Biochemist: The target is Tctex-1 from Oligohymenophorea: MENIEQEVCFQNLKEHVHTLSTQIIQEKIGKKQYNQNEAQNWTNQLCESILKELTKMNKNFKFIVNCLIMQRADCGLNMSGSCFWDNDVDGNVTIKWENQSMIVIINIFACGL

The starting binder is this nanobody: EVQLVESGGGLVQPGGSLRLSCAASGFHLSPGYAIGWVRRAPGKGEELVARIILYSGKTYYADSVKGRFTISADISKNTAYLQMNSLRVEDTAVYYCARMFVKDGDDWKYDIWGQGTLVTVSS

Folding the sequences together gives this model.
Amino acid sequence: MENIEQEVCFQNLKEHVHTLSTQIIQEKIGKKQYNQNEAQNWTNQLCESILKELTKMNKNFKFIVNCLIMQRADCGLNMSGSCFWDNDVDGNVTIKWENQSMIVIINIFACGL
Amino acid sequence: EVQLVESGGGLVQPGGSLRLSCAASGFHLSPGYAIGWVRRAPGKGEELVARIILYSGKTYYADSVKGRFTISADISKNTAYLQMNSLRVEDTAVYYCARMFVKDGDDWKYDIWGQGTLVTVSS
Repeated sequence: MENIEQEVCFQNLKEHVHTLSTQIIQEKIGKKQYNQNEAQNWTNQLCESILKELTKMNKNFKFIVNCLIMQRADCGLNMSGSCFWDNDVDGNVTIKWENQSMIVIINIFACGL
Repeated sequence: EVQLVESGGGLVQPGGSLRLSCAASGFHLSPGYAIGWVRRAPGKGEELVARIILYSGKTYYADSVKGRFTISADISKNTAYLQMNSLRVEDTAVYYCARMFVKDGDDWKYDIWGQGTLVTVSS
């Protein structure tokens, strides 16, 4: 039984990070409908809140949090990333959350200290 | 073995109190989850009576129990609690604790359930 506060390999944190981030999205904007005048503020709030909770959960990583909010439409979105890092320690997780009016994509990258 | 273990149920008179415990075994309570208490009375469906979100401590209570029940969690003891005060006959049910999480929208999911503990409120 592992202690997530002591974990040094990001692969073992991914599920916890995903679940925590999803809960934060739900609490902050889960009942909101897309609003172009508020969406940028929501991205800022999500990044800030997720970073705060990630650094409380585990102190062994540098974290990068990227947030995209897109109004639901009949359109495509493609995204990619590449990382040159330590595959044994570092890693990433992508959270896709959606409701009836919008899609939220959170990319979290973690690099060992 | 991953499980939630309830304790503290029993027989109590109206107006009395009970404290239910829900201990996690085989896993640690993680901040992204919630713990909820769900009750089933004979001939009735499930009712979520209380939920606590572990990272924030925010709580939810059903209208039927507001002001009488208090949910709490102690992550260091890997345990959640339901303090039930001013009990009424209609609180008689089997009480289950469950680990809960949000999927999409406002859609709560339950992935680990306790065995249930019977609470009987009668004279």

Where do they meet?

Structural biologist: The binder's CDR1 and CDR2 loops lie mainly along a target helix carrying His16, Thr19, Leu20, Gln23 and Glu27. CDR3 reaches Gln26 on that helix and approaches a target strand at Glu98. Numbering is sequential along each chain, with no antibody scheme. All structures and binding effects here are computed, not measured.

Biochemist: Binder Ser30, in CDR1, rests against target His16 and hydrogen-bonds to it. What happens to affinity with S30Y?

Structural biologist: Predicted affinity falls sharply from the start, which remains the current lead. The variant has no reliable bound structure, so I can only suspect that the ring is too bulky.

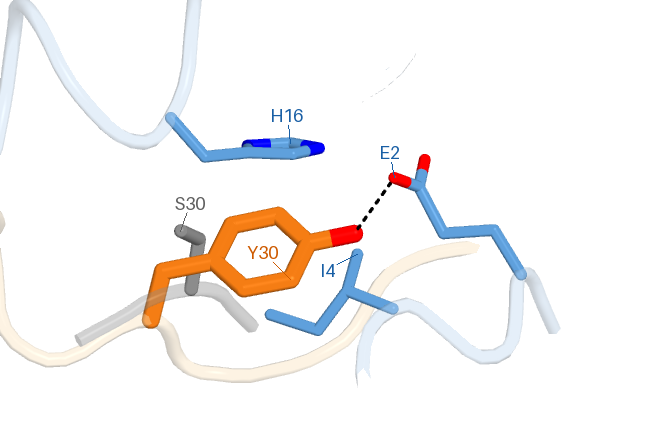
S30Y is shown near target Glu2, Ile4 and His16, with the old side chain gray, the new one orange and target residues blue. The close-ups each come from a single predicted structure, whose polar contacts are dashed; some don't hold up in repeat predictions, and the text doesn't count them.

Biochemist: Binder Asp104, in CDR3, sits close to another negative charge, target Glu98. Does D104S improve binding?

Structural biologist: Yes, predicted binding improves, making this the current lead. Serine only grazes target Trp97 and Glu98, so the benefit probably comes from relieving repulsion.

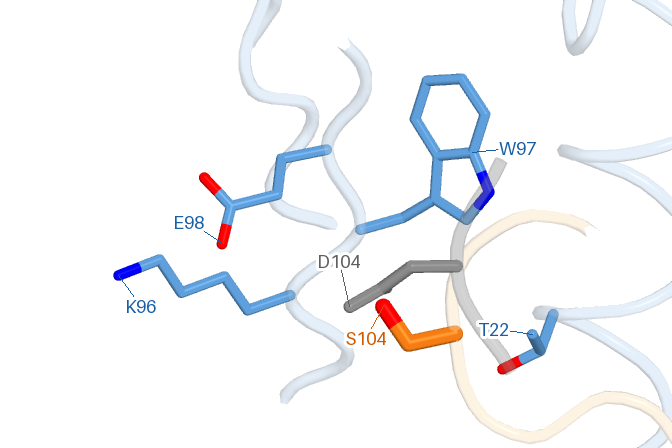
D104S is shown with target Thr22, Lys96, Trp97 and Glu98.

Biochemist: S30L replaces the serine bonded to target His16. Does it retain, exceed or fall short of the current lead's binding?

Structural biologist: It falls short in the prediction. Leucine contacts target Ile4 and His16 but cannot form the hydrogen bond, and binder Pro31 loses target Met57. The added hydrophobic contact apparently does not compensate.

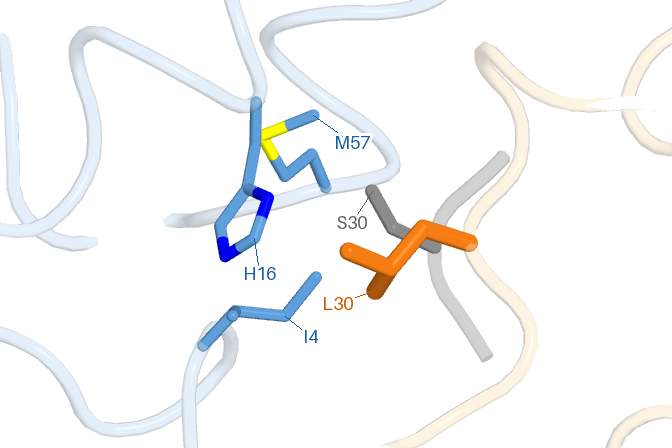
S30L is shown with target Ile4, His16 and Met57.

Biochemist: Binder His28, in CDR1, touches the target's first three residues and hydrogen-bonds to its Glu2 backbone. Should H28T keep, gain or lose binding?

Structural biologist: It is expected to keep it, and the edit is not carried forward. Threonine preserves the bond without the packing, suggesting that packing adds little.

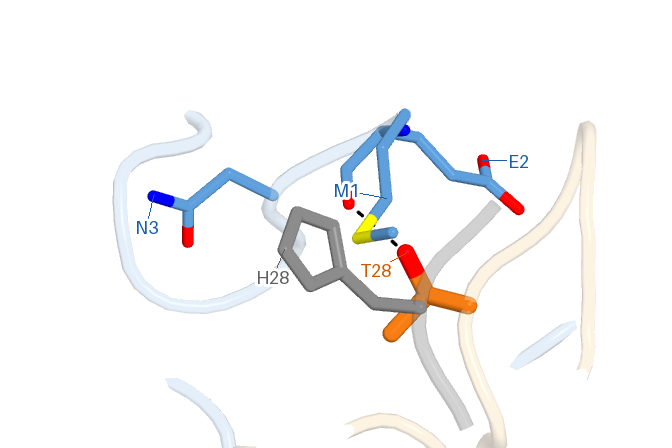
H28T is shown with target Met1, Glu2 and Asn3.

Biochemist: What happens to affinity when S30M puts a flexible side chain where serine bonds to target His16?

Structural biologist: Computed affinity falls. Like leucine, methionine meets target Ile4 and His16, while the hydrogen bond and binder Pro31's contact with target Met57 disappear. Flexibility seems no substitute for a small polar group.

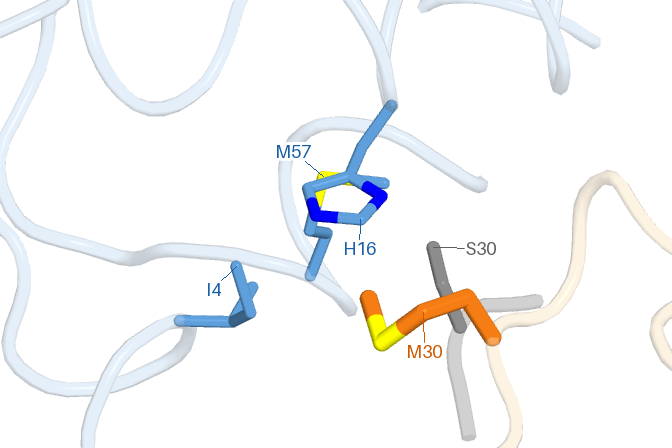
S30M is shown with target Ile4, His16 and Met57.

Biochemist: Binder Ser56, in CDR2, just brushes target Glu27. Does S56G improve on the current lead?

Structural biologist: No, predicted binding declines steeply. Glycine has no stable target contact. Binder Phe101 picks up target Thr19, but binder Ser30 loses its hydrogen bond, and binder Pro31 and Ile53 lose target Met57 and Glu27, respectively. Glycine may loosen the loop and shift how the nanobody sits.

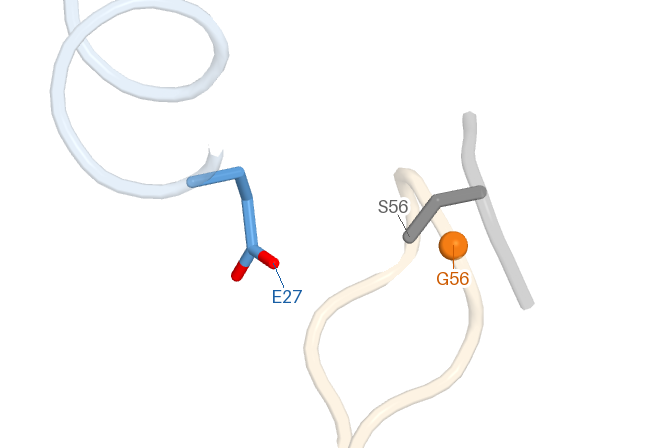
S56G is shown with target Glu27.

Biochemist: Does S56D, at that same light contact with target Glu27, match the current lead's binding, exceed it or fall short?

Structural biologist: It is predicted to fall short. Aspartate places a negative charge beside target Glu27, and binder Tyr55 stops packing against that glutamate. Repulsion is the likely cause.

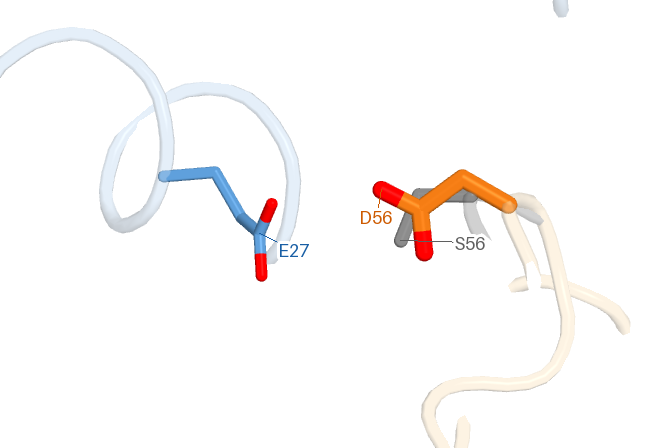
S56D is shown with target Glu27.

Biochemist: And is S56N, swapping the serine beside target Glu27 for an amide, likely to keep, gain or lose binding?

Structural biologist: It is expected to gain, and joins D104S in the current lead. Asparagine still only skims target Glu27, while binder Gly105 gains a backbone-to-backbone hydrogen bond with target Glu98. A neutral polar group may support the loop without repulsion, though the local contacts do not explain its advantage over serine.

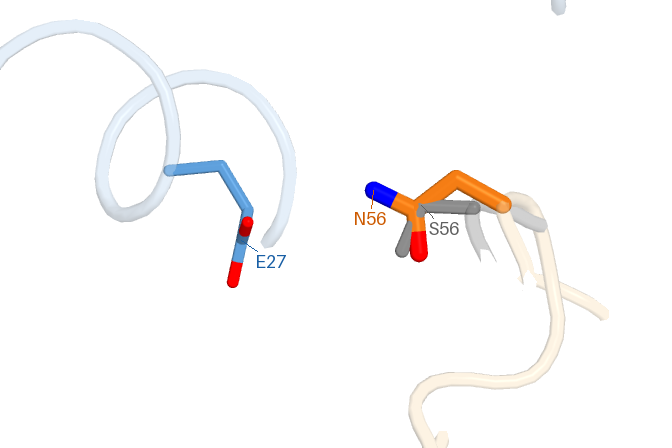
S56N is shown with target Glu27.

Biochemist: Binder Trp108, in CDR3, hardly reaches target Gln23. What does W108L do to affinity?

Structural biologist: Modelled affinity drops sharply, with no dependable placement of the binder. So faint a contact cannot explain that; perhaps tryptophan's broad ring braces CDR3 itself.

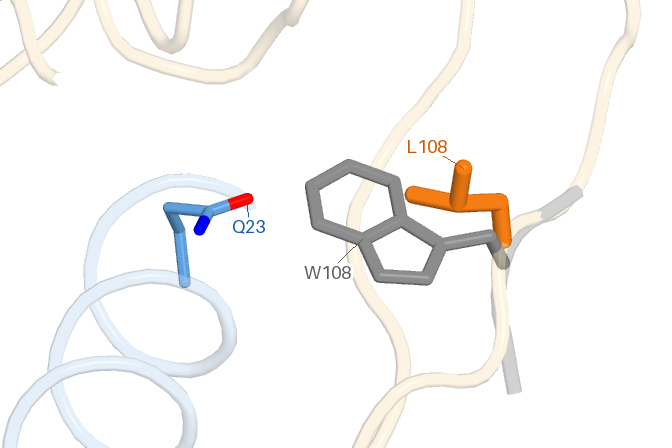
W108L is overlaid on the earlier design's pose, near target Gln23.

Biochemist: Binder Asp106, also in CDR3, lightly touches target Gln26. Does reversing its charge with D106K improve binding?

Structural biologist: No, predicted binding declines greatly. The bound arrangement is too uncertain to interpret, although aspartate might help shape the loop in a way lysine cannot.

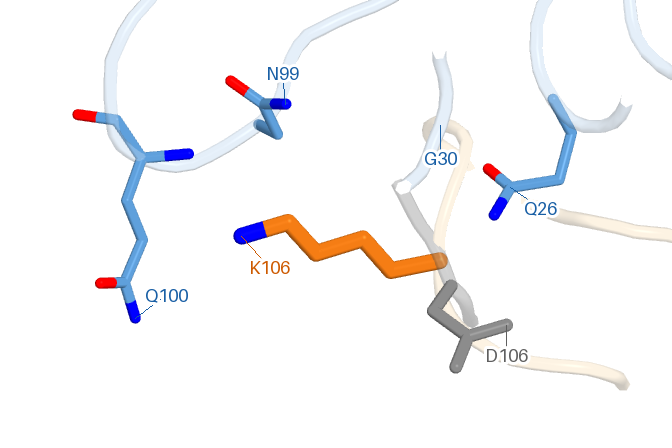
D106K is overlaid on the earlier design's pose, near target Gln26, Gly30, Asn99 and Gln100.

Biochemist: Binder Tyr33, in CDR1, lies against target Thr19. Does Y33F retain, exceed or fall short of the current lead's binding?

Structural biologist: Its computed binding falls short. The ring still meets target Thr19 and binder Asp106 gains a hydrogen bond to target Gln26, but binder Gly105 loses its bond to target Glu98. Tyrosine bonds to target Glu15 in the starting design, so its hydroxyl may matter, though the current lead lacks that bond.

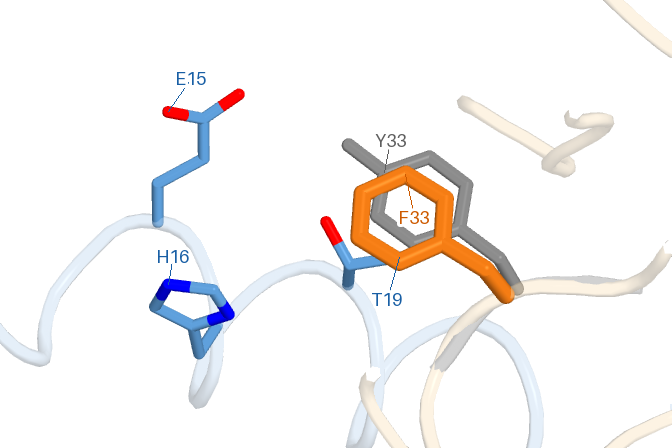
Y33F is shown with target Glu15, His16 and Thr19.

Biochemist: Binder Ser104 now hydrogen-bonds to the backbone of target Glu98. Should going back with S104D keep, gain or lose binding?

Structural biologist: It is expected to lose binding. Aspartate gives up that bond and scarcely contacts target Trp97 and Glu98, again suggesting that an acid suits this spot poorly.

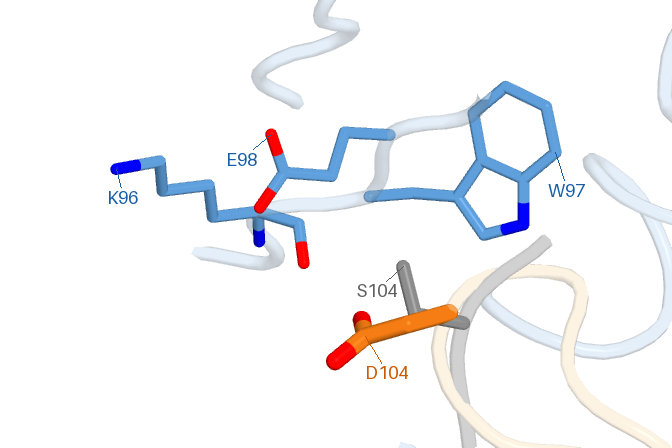
S104D is shown with target Lys96, Trp97 and Glu98.

Biochemist: In the current lead, binder His28 leans on target Met1. What happens to affinity with H28T in this background?

Structural biologist: Predicted affinity holds steady, so histidine stays. Threonine bonds to the target's Glu2 backbone, and binder Tyr33 regains its bond to target Glu15. This position seems to accept either residue.

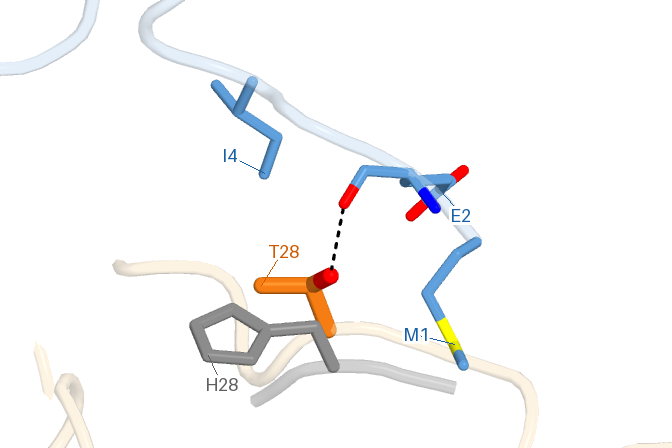
H28T is shown with target Met1, Glu2 and Ile4.

Biochemist: Binder Gly105, in CDR3, uses its backbone to hydrogen-bond with target Gln26 and Glu98. Is G105V an improvement?

Structural biologist: No, modelled binding is on a par, and the current lead stands. Valine packs against target Trp97 and Asn99, and binder Val102 gains target Gln23. However, glycine's bonds go, as do binder Ser104's bond and binder Tyr55's packing with target Glu27. Gains and losses plausibly cancel.

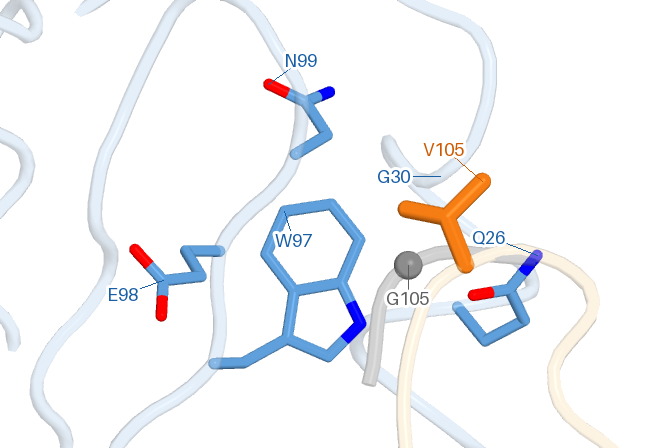
G105V is shown with target Gln26, Gly30, Trp97, Glu98 and Asn99.

Biochemist: Y33W enlarges the ring resting on target Thr19. Does it equal, exceed or fall short of the current lead?

Structural biologist: Predicted binding falls far short, and no trustworthy complex emerges. Together with the phenylalanine variant, this suggests that both tyrosine's size and its hydroxyl suit the site.

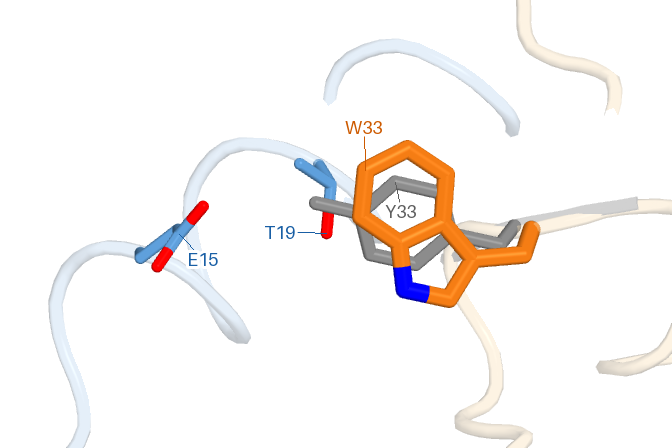
Y33W is overlaid on the earlier design's pose, near target Glu15 and Thr19.

Biochemist: G105Y replaces the glycine bonded to target Gln26 and Glu98 with an aromatic residue. Will it keep, gain or lose binding?

Structural biologist: It is expected to gain, and becomes the current lead. Tyrosine contacts target Gly30, Lys31, Trp97 and Asn99 while keeping the backbone bond to target Glu98. Binder Tyr33 bonds to target Glu15, and binder Val102 and Ser104 add packing with target Gln23 and Glu98, respectively. Unlike valine, tyrosine seems to fill this space without sacrificing the bond to the strand.

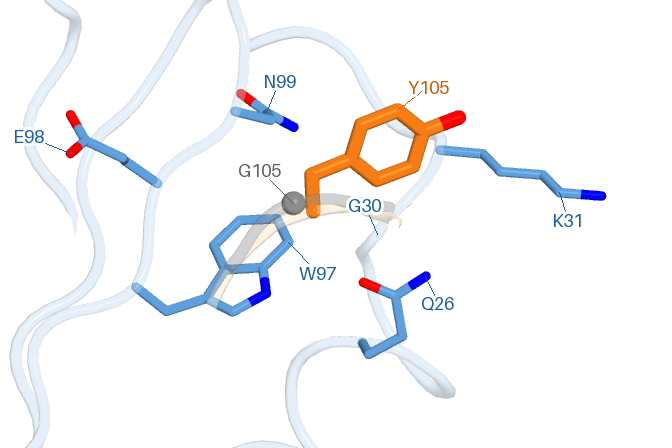
G105Y is shown with target Gln26, Gly30, Lys31, Trp97, Glu98 and Asn99.

Biochemist: Binder Val102, in CDR3, nestles against target Thr22, Gln23 and Gln26. How does affinity respond to V102L?

Structural biologist: Computed affinity holds steady, and valine stays. Leucine keeps both glutamines but loses target Thr22. Among other shifts, binder Tyr105 trades target Lys31 for Gln26, binder Phe101 gains target Thr19, and binder Ile53 loses target Glu27. The extra carbon appears merely to redistribute contacts.

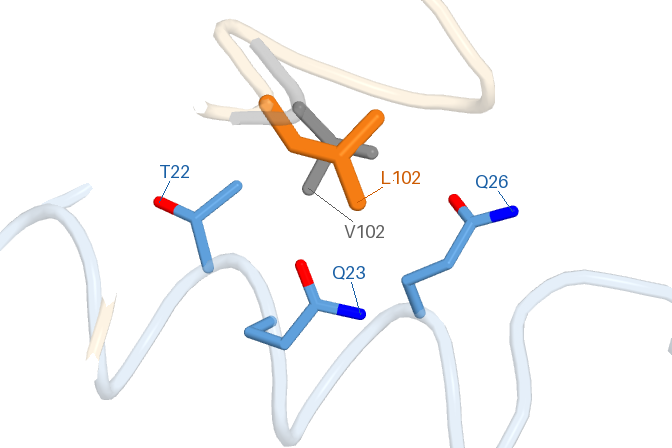
V102L is shown with target Thr22, Gln23 and Gln26.

Biochemist: Binder Ser30 still hydrogen-bonds to target His16. Does S30T improve binding?

Structural biologist: No, predicted binding is comparable, so serine remains. Threonine keeps the bond and packs against target Ile4 and His16. Target Glu15 gains a salt bridge with binder Arg99 but also a like-charged neighbour, binder Asp111. Keeping a small hydroxyl side chain probably explains the tolerance.

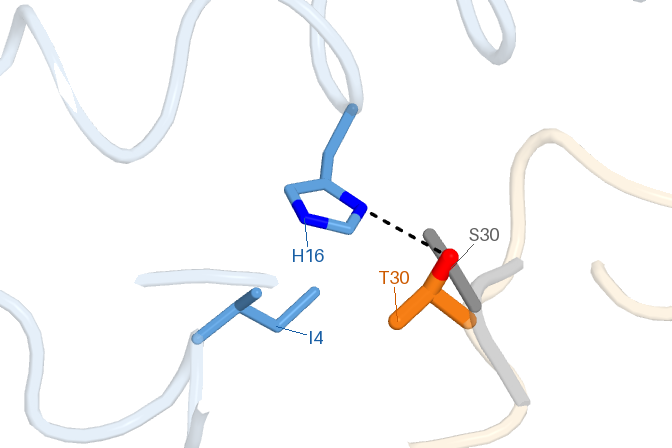
S30T is shown with target Ile4 and His16.

Biochemist: Binder Gly32, in CDR1, makes glancing contact with target Thr19, Leu20 and Gln23. Does G32Y retain, exceed or fall short of the current lead's binding?

Structural biologist: It falls far short in the prediction, and the binder cannot be placed reliably. There is probably no room for a ring so near the helix, or the loop may need glycine's backbone freedom.

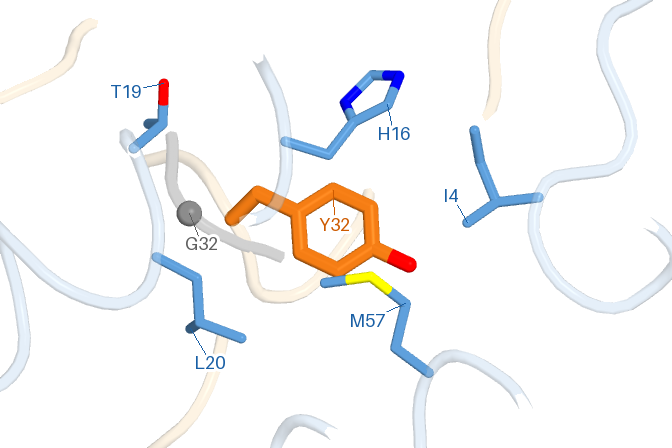
G32Y is shown with target Ile4, His16, Thr19, Leu20 and Met57.

Biochemist: Which design is best overall?

Structural biologist: D104S/S56N/G105Y, which has a confidently modelled interface and is predicted to bind far better than the start: EVQLVESGGGLVQPGGSLRLSCAASGFHLSPGYAIGWVRRAPGKGEELVARIILYNGKTYYADSVKGRFTISADISKNTAYLQMNSLRVEDTAVYYCARMFVKSYDDWKYDIWGQGTLVTVSS

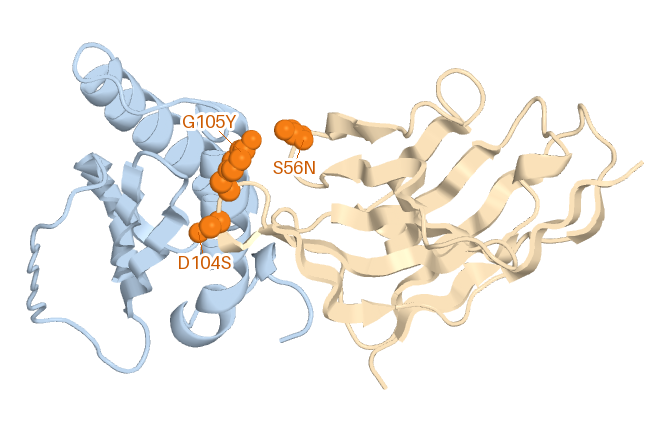
The final complex shows the target in pale blue and the binder in pale orange, with the D104S/S56N/G105Y side chains as orange spheres.

Biochemist: So what does this target want from a binder?

Structural biologist: Along the target helix, the predictions favor serine or threonine at binder position 30 to bond with target His16, glycine at 32, and tyrosine at 33 against target Glu15 and Thr19. Binder Pro31, Ile53 and Tyr55 supply packing, and binder Lys58 forms a salt bridge with target Glu27, though no variant tests those residues. Beside that glutamate, neutral asparagine is preferred at binder position 56.

In CDR3, they favor valine or leucine at 102, serine at 104 beside target Glu98, and tyrosine at 105 to span from target Gly30 to Trp97. Binder Asp106 and Trp108 are best kept, since sparse target contact does not make a residue dispensable. The predictions argue against acids at binder positions 56 and 104, glycine at 56, phenylalanine or tryptophan at 33, and bulky side chains at 30 or 32.